The starting design is an antibody Fv that sits across a mostly helical face of its target, a DUF4406 domain-containing protein.

Target: MRIYISGKMTGLDKKEYVGKFNAAEKRLRGEGYEVINPVTVDAYGLDYEKSMAIDLILLESCDGIYMLDNWKESKGARIERNHAMSMGIIILYENQPVFQKFTDSIRSVTEKITEVAGI

Starting design: VH: QVQLVESGPEMRKPGESLKISCKTSGYITTFSSAAWVRQLPGKGLQWMGIISHISGVARYHPSVQGHVTMSTDSSLTTAYLQWSSLKASDTGIYYCARLEHPLGKTLLYESWGQGTLVTVSS VL: DIQLTQSPDSLAVSLGERATINCKSSQSLSDPYDDFNYLAWYQHKSGQPPKLLFFWGSLRDSGVSDRFSGSGSGTDFTLTIDNLQAEDVALYYCQHLWGPRKNFGQGTKLEIK

Here is the predicted structure of the unmutated complex.
């Protein structure tokens, strides 16, 4: 299951948004997800339109989008969320209790299946 | 204004393959998507899935997953719906619809093709 | 998966009177993070593609008669047709735009009584 991270970059210090995105990636990878982190695309220094185009294509390869809690302040994040909804990509929100409960449930089932199969 | 033109009516026997098309005339944005919606005899409208023109990523309703394949062409103007092995129960009208993507627009199925009649009988 | 249940399945209404069609969703179609209702209404006449009537529950598409109105939120939505005319004979569908599958309701057939 692959998740795209979405949140505010424009208007934040680079150290701040890189930190937030990388922390979200670490958490999601720790839960067993594959992660697309758009900070990597940002690092190439492309203009906004090219970066957004690449980000949307990457998002289309994902099963879910993970909205950082500052997403409403970002035009790019709002565009990504709407695109995810139109394409049927699952929308998840940072610090949402339902997300944590869902993630914990999947991990528990996976560990149980692995234990039985690993024999 | 964008127009969607579907391929013409098709007649087939069970087990045969078929590929129908939906061509967009007018301007295509990088992020346009095509949805497929069918109406089987005596049934209502059924959403079958959606495909992105630029990436070719498709998402299927479970009722048709594994039975149909959605694709796009290299020019990004045409979406396809394909069966490798038709069933008599596939007889119906197949519509394509365009989704305007979020680069400033709503999640609306505003533009529709005229429908393709697919008849599958022995 | 989100299920849409329309009521009634079939409706016969006299010319000039009001037709009311309901759509109930198995889950809320309102997003608490943007306050939109992700539901659309369509009119489908034989031999024609479906025609969008309303989106986001209650926003009228351009060219749709003011005799039509869409209302509701969350799980309960209503399409109302006032001063019914002969050209309103059609199938009517709700569709949700929430989550991975954009399912339609089963449809409501509207006829002249």
């Amino acid at each position: 299951m692959r998740i795209y991270i979405s949140g505010k970059m424009t208007g934040l210090d680079k150290k701040e948004y890189v930190g937030k995105f990388n922390a979200a990636e670490k958490r999601l990878r720790g839960e067993g997800y594959e992660v697309i982190n758009p900070v990597t695309v940002d690092a190439y220094g492309l203009d906004y339109e090219k970066s957004m185009a690449i980000d949307l294509i990457l998002l289309e390869s994902c099963d879910g989008i993970y909205m950082l809690d500052n997403w409403k302040e970002s035009k790019g994040a709002r565009i990504e969320r709407n695109h995810a909804m139109s394409m049927g990509i699952i929308i998840l929100y940072e610090n949402q209790p339902v997300f944590q409960k869902f993630t914990d449930s999947i991990r528990s089932v996976t560990e149980k299946i692995t234990e039985v199969a690993g024999i | 204004q964008v127009q969607l033109v579907e391929s013409g009516p098709e007649m087939r026997k069970p087990g045969e393959s078929l590929k129908i098309s939906c061509k967009t005339s007018g301007y295509i944005t990088t992020f346009s998507s095509a949805a497929w919606v069918r109406q089987l005899p005596g049934k209502g409208l059924q959403w079958m899935g959606i495909i992105s023109h630029i990436s070719g990523v498709a998402r299927y309703h479970p009722s048709v997953q594994g039975h149909v394949t959605m694709s796009t062409d290299s020019s990004l103007t045409t979406a396809y719906l394909q069966w490798s092995s038709l069933k008599a129960s596939d007889t119906g009208i197949y519509y394509c619809a365009r989704l305007e993507h979020p680069l400033g627009k709503t999640l609306l199925y505003e533009s529709w093709g005229q429908g393709t009649l697919v008849t599958v009988s022995s | 998966d989100i299920q849409l249940t329309q009521s009634p399945d079939s409706l016969a209404v006299s010319l000039g009177e009001r037709a009311t069609i309901n759509c109930k969703s198995s889950q809320s179609l309102s997003d608490p993070y943007d306050d939109f209702n992700y539901l659309a209404w369509y009119q489908h006449k034989s031999g024609q593609p479906p025609k969008l009537l309303f989106f986001w529950g209650s926003l009228r598409d351009s060219g749709v008669s003011d005799r039509f109105s869409g209302s509701g939120s969350g799980t309960d939505f209503t399409l109302t047709i006032d001063n019914l005319q002969a050209e309103d004979v059609a199938l009517y569908y709700c569709q949700h735009l929430w989550g991975p599958r954009k399912n339609f309701g089963q449809g409501t057939k509207l006829e002249i009584k």

Numbering is sequential along each chain rather than by an antibody scheme. Binder residues carry VH or VL, and all others belong to the target. The structures and changes in binding are computed, with no measurement to confirm them.

CDR-H1 and CDR-H2 cover the target helix carrying A53, L56, I57 and E60, with CDR-H2 also reaching M87. CDR-H3 lies along I79, H83, M85 and S86. CDR-L1 meets K72, R81 and Y93, and both it and CDR-L3 touch M85.

## Round 1: VH L99V

VH L99 in CDR-H3 rests against S86. What VH L99V does, basically, is leave predicted binding about where it was. The shorter valine only grazes S86, so that contact probably contributes little. The starting design remains the running best.

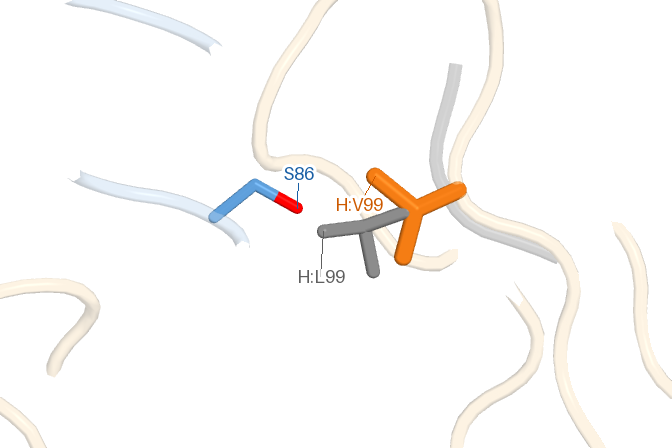
VH L99V beside S86, with the old binder overlaid on the new pose, the old side chain gray, the new one orange and the target blue. In every panel, a dashed line is a polar contact in that particular model; the text follows the consensus of the predictions, so the two can differ.

## Round 2: VH V57I + VH G104D

VH V57 in CDR-H2 packs against E60, while VH G104 in CDR-H3 has no stable contact. The variant is predicted to bind better, and both mutations are kept.

VH I57 stays on E60, the backbone of VH D104 hydrogen-bonds to N82, and VH H101 comes off H83. A larger hydrophobic side chain or a less flexible loop could each explain the gain.

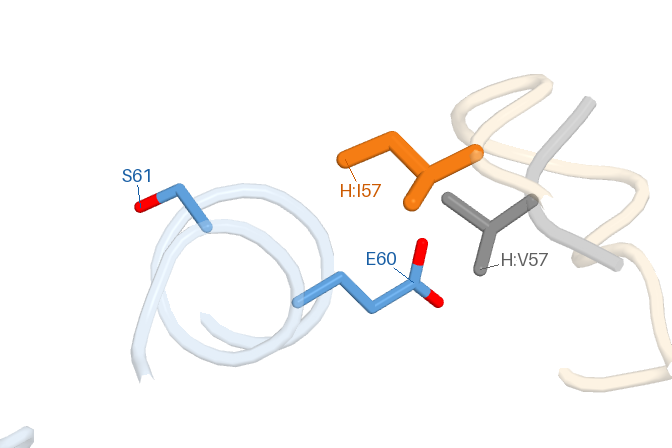
VH V57I with target E60 and S61.

## Round 3: VH H101I + VL Y33Q + VL F36I

Neither VH H101 nor VL F36 now holds the target. VL Y33 in CDR-L1 touches Y93 and hydrogen-bonds to Q96 and, through its backbone, K72. Here the mutations raise predicted binding, and all three carry forward.

VH I101 packs on H83. VL Q33 keeps the K72 and Y93 contacts and trades Q96 for a hydrogen bond to N95, while VL I36 stays clear. Restored packing on H83 is a plausible cause, though nothing isolates it.

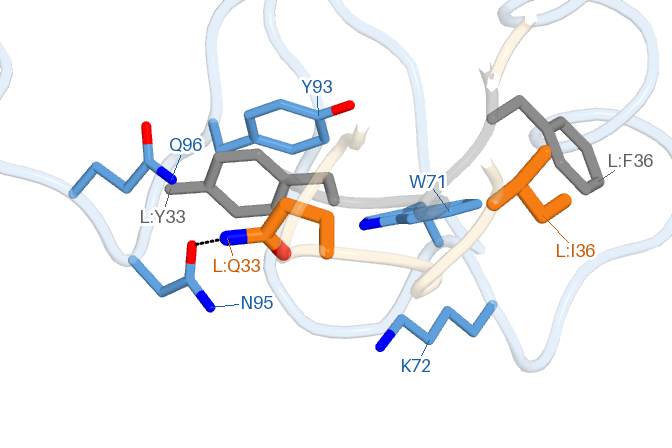
VL Y33Q and VL F36I with target W71, K72, Y93, N95 and Q96.

## Round 4: VL D31S + VL D34N

Both CDR-L1 aspartates form salt bridges with R81, and VL D31 also hydrogen-bonds to Y93. With these mutations, the complex is predicted to form less readily, so they are dropped.

VL S31 still hydrogen-bonds to R81, but VL N34 hardly reaches it, and VL Q33 loses N95. Neutral polar groups are probably a poor substitute for carboxylates beside this arginine.

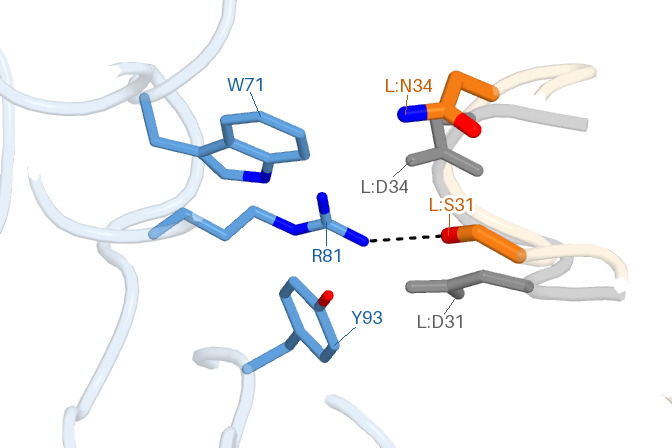
VL D31S and VL D34N with target W71, R81 and Y93.

## Round 5: VH I50K + VL Y38K

VH I50 packs against M87, and VL Y38 lies on M85 while hydrogen-bonding to R81. What this pair does is sharply reduce predicted binding, and it is discarded.

The model finds no reliable pose, so the new contacts are unknown. Both lysines would bring charge against methionines, and VL K38 might also repel R81.

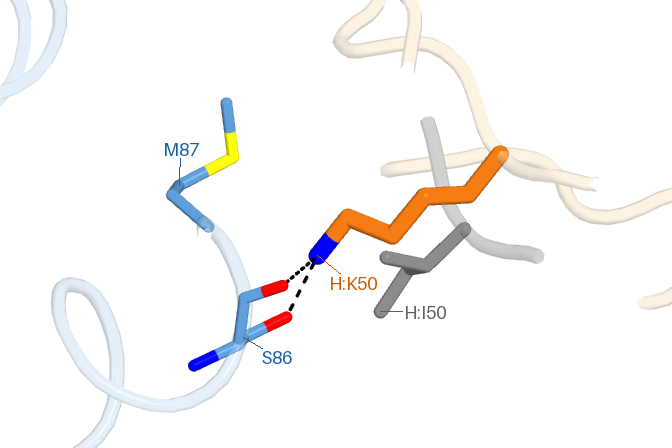
VH I50K with target S86 and M87.

## Round 6: VH I101M + VL Q33L + VL Y38F

VH I101 sits on H83, VL Q33 contacts K72, Y93 and N95, and VL Y38 bridges R81 and M85. This variant is expected to bind worse and is not kept.

VH M101 spreads onto L56 and I79 as well, and VL L33 shifts to W71 and K72. VL F38 keeps M85 but has no hydroxyl for R81. The VL D34 salt bridge and the bond from VL D31 to Y93 also disappear. The added packing apparently cannot pay for the lost polar network.

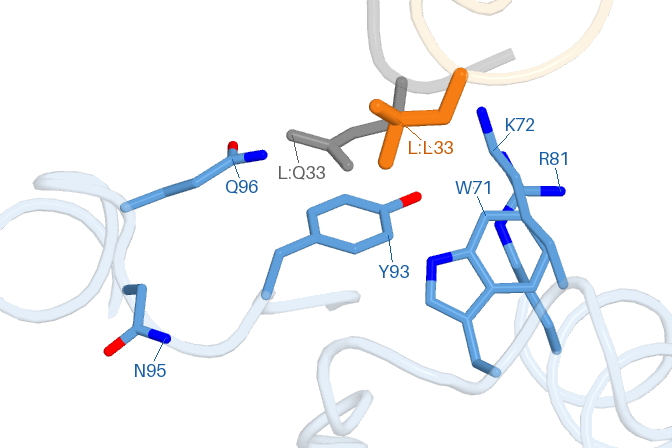
VL Q33L with target W71, K72, R81, Y93, N95 and Q96.

## Round 7: VH S55R + VH L99F + VL L97M

VH S55 hydrogen-bonds to E60, while VH L99 and VL L97 just brush S86 and M85, respectively. Here the mutations lower predicted binding, leaving the running best unchanged.

VH R55 goes to I57 and its backbone instead of pairing with E60. VH F99 packs on S86, and VL M97 stays marginal. VH R59 also loses its bond to the E60 backbone, so a weaker hold on that glutamate may be the cost.

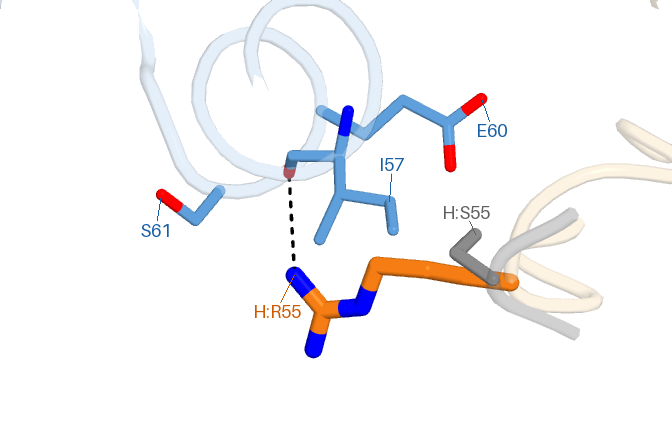
VH S55R with target I57, E60 and S61.

## Round 8: VH S55N + VH L99R

Again the old residues are the serine bonded to E60 and the leucine grazing S86. After these mutations, the modelled complex forms far less readily, and neither is kept.

No trustworthy pose emerges. VH position 99 accepts valine, but a long, charged arginine may not fit there, and asparagine may miss the serine's geometry at E60.

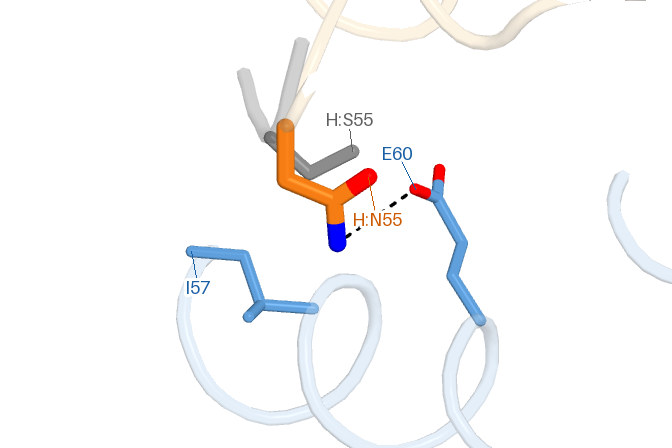
VH S55N with target I57 and E60.

## Round 9: VH S52K + VH L103A

VH S52 hydrogen-bonds to E60 and touches M87, while VH L103 lies against K75 and I79. What these mutations do is reduce predicted binding, so the running best stands.

VH A103 keeps both partners. VH K52 stretches to hydrogen-bond with H83 and S86, and merely packs against E60. Nearby, VH I50 loses M87 and VH I54 loses I57, which suggests the lysine crowds CDR-H2 out of its seat.

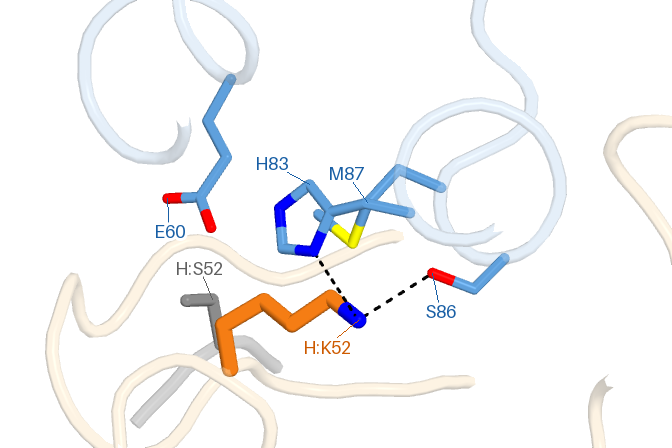
VH S52K with target E60, H83, S86 and M87.

## Round 10: VL W98Y

VL W98 in CDR-L3 began on M85 but has no lasting contact in the running best. The VL W98Y variant is predicted to bind better and becomes the running best.

The tyrosine packs against M85, although VL D31 loses its bond to Y93. As this mutation comes alone, it gets the credit. The smaller ring probably settles more easily against the methionine.

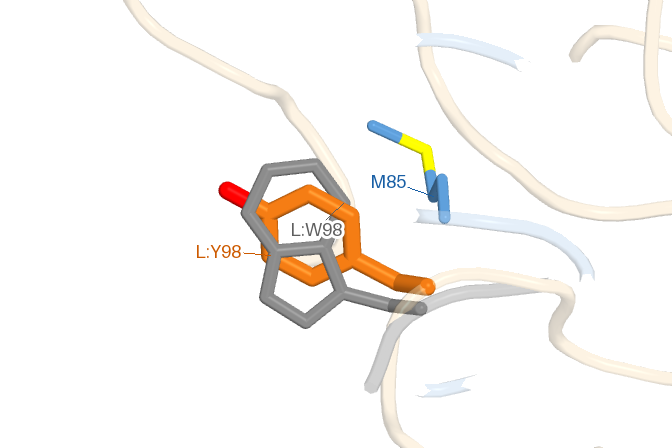
VL W98Y with target M85, the old binder overlaid on the new pose.

## Round 11: VL D34N + VL W56Y

VL D34 pairs with R81, while VL W56 in CDR-L2 is off the interface. Here the two mutations lower predicted binding and are set aside.

VL Y56 makes no stable contact either, and VL N34 again scarcely touches R81. The lost salt bridge is the likelier cause, even with VL D31 left in place.

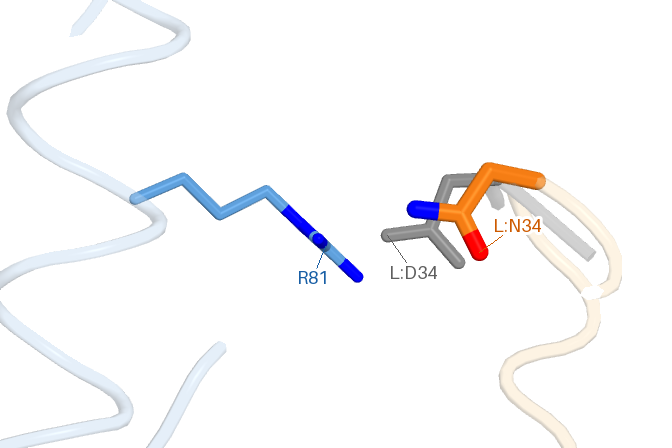
VL D34N with target R81, the old binder overlaid on the new pose.

## Round 12: VL D34E

This lengthens the acid paired with R81 by one methylene. With VL D34E, the complex is predicted to form much less readily, so the aspartate stays.

The glutamate lies against W71 and makes no salt bridge. Charge alone is evidently not enough, and the carboxylate seems to need aspartate's shorter reach.

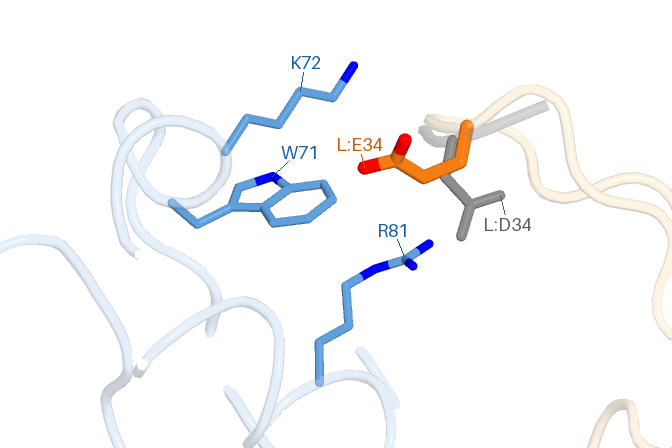
VL D34E with target W71, K72 and R81, the old binder overlaid on the new pose.

## Round 13: VH F31Y + VH I50A + VH S52K

VH F31 in CDR-H1 covers M52, A53 and L56, VH I50 touches M87, and VH S52 bonds to E60. What this trio does is cut predicted binding severely, and it is rejected.

The pose moves. VH Y31 ends up on L56 and I79, VH A50 loses the target, and VH K52 turns to H83. Contacts with I57 and the M85 backbone go too. Disturbing several anchors together probably unseats the Fv.

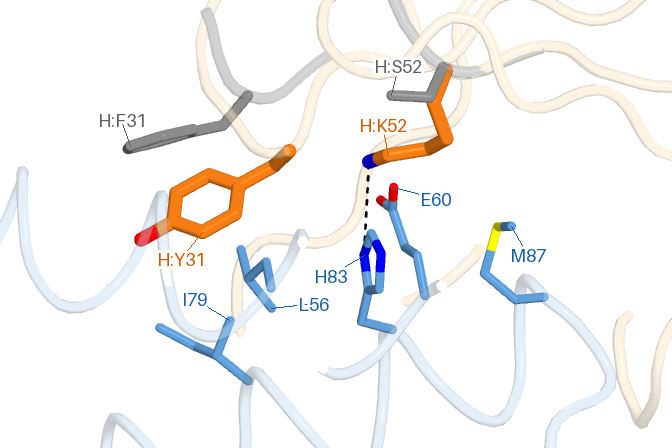
VH F31Y and VH S52K with target L56, E60, I79, H83 and M87, the old binder overlaid on the new pose.

## Round 14: VL L59A

VL L59 in CDR-L2 has no regular contact with the target. The VL L59A variant is expected to bind about as well. The alanine makes no contact either, as suits a position outside the interface, and the running best keeps its leucine.

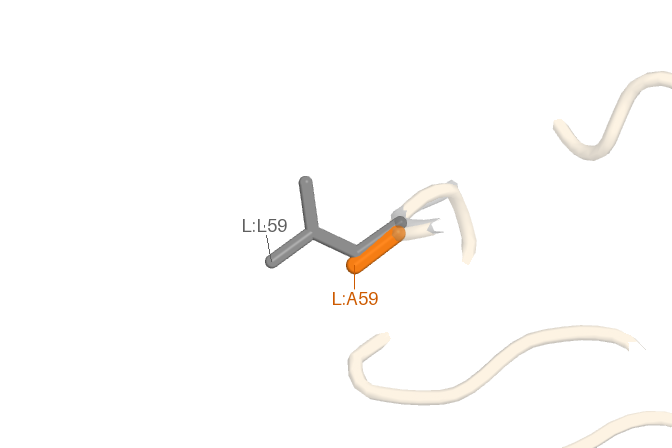
VL L59A, the old binder overlaid on the new pose, with no target residue near enough to draw.

## Round 15: VH K105E + VH L107Y + VL Q33N

VH K105 has no steady partner, VH L107 packs on M85 and S86, and VL Q33 contacts K72 and Y93. Here the mutations lower predicted binding, and none is kept.

The pose changes, with VH E105 skimming I79 and VH Y107 off the target. VL N33 retains its contacts and adds a bond to Q96, while VH R59 loses the M87 backbone. Giving up the leucine's packing looks the most likely cause.

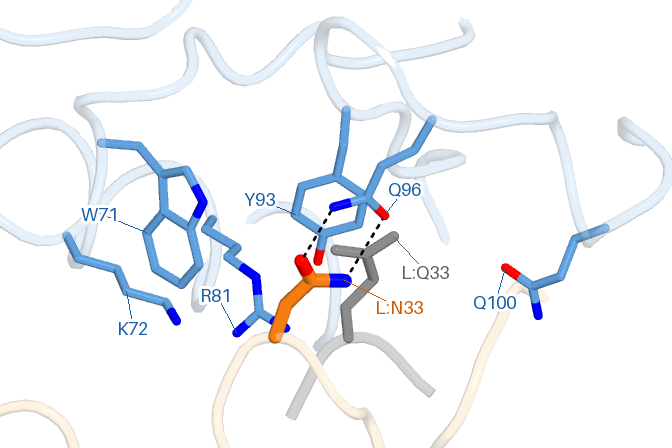
VL Q33N with target W71, K72, R81, Y93, Q96 and Q100.

## Round 16: VL D34Y

The aspartate that pairs with R81 becomes an aromatic residue. Upon this mutation, the modelled complex forms far less readily, and the running best stands.

Like glutamate, tyrosine lands on W71 and gives up the salt bridge. Packing there apparently cannot replace the ion pair.

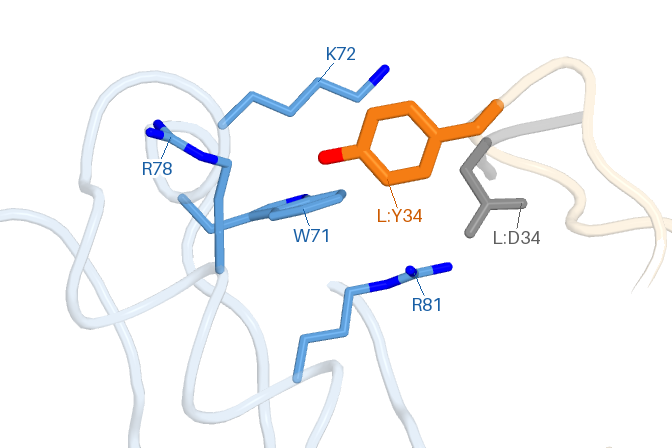
VL D34Y with target W71, K72, R78 and R81, the old binder overlaid on the new pose.

## Round 17: VH L108Y + VL L97T

VH L108 in CDR-H3 makes no stable contact, and VL L97 in CDR-L3 grazes M85. What this pair does, basically, is boost predicted binding, and both are kept.

VH Y108 stays off the target and VL T97 still only grazes M85, so the contacts do not explain the gain.

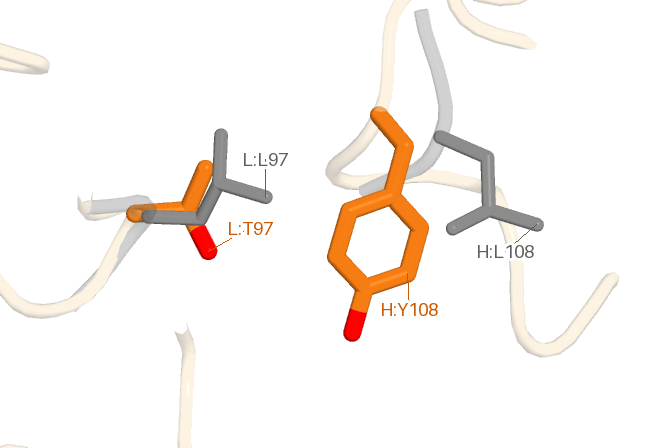
VL L97T and VH L108Y, the old binder overlaid on the new pose, with no target residue near enough to draw.

## The overall best

The round 17 design is the overall best, carrying VH V57I + VH H101I + VH G104D + VH L108Y + VL Y33Q + VL F36I + VL L97T + VL W98Y. It is predicted to bind far better than the start, with moderate confidence in the modelled interface.

Final design: VH: QVQLVESGPEMRKPGESLKISCKTSGYITTFSSAAWVRQLPGKGLQWMGIISHISGIARYHPSVQGHVTMSTDSSLTTAYLQWSSLKASDTGIYYCARLEIPLDKTLYYESWGQGTLVTVSS VL: DIQLTQSPDSLAVSLGERATINCKSSQSLSDPQDDINYLAWYQHKSGQPPKLLFFWGSLRDSGVSDRFSGSGSGTDFTLTIDNLQAEDVALYYCQHTYGPRKNFGQGTKLEIK

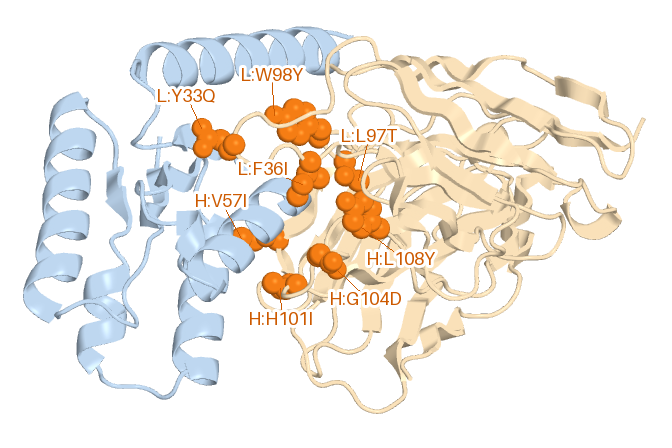
The whole final complex, target pale blue and binder pale orange, with side chains that differ from the start as orange spheres.

## What this target wants

The predictions favor short acids at R81, supplied by VL D31 and VL D34 and supported by the VL Y38 hydroxyl. The evidence is clearest at VL position 34, where a longer acid or an aromatic residue alone is very costly. At M85 they favor tyrosine over tryptophan at VL position 98.

The remaining preferences rest on combined mutations and are less certain. The models favor small hydroxyls at VH S52 and VH S55 for E60, and polar VL Q33 beside K72 and Y93. They also favor hydrophobic cover: VH F31 on M52, A53 and L56, VH I50 on M87, VH I101 on L56 and H83, and VH L107 on M85 and S86.

The things to avoid, on these predictions, are long basic side chains in place of the CDR-H2 serines, charge against the methionines, and extra packing bought at the expense of the salt bridges to R81.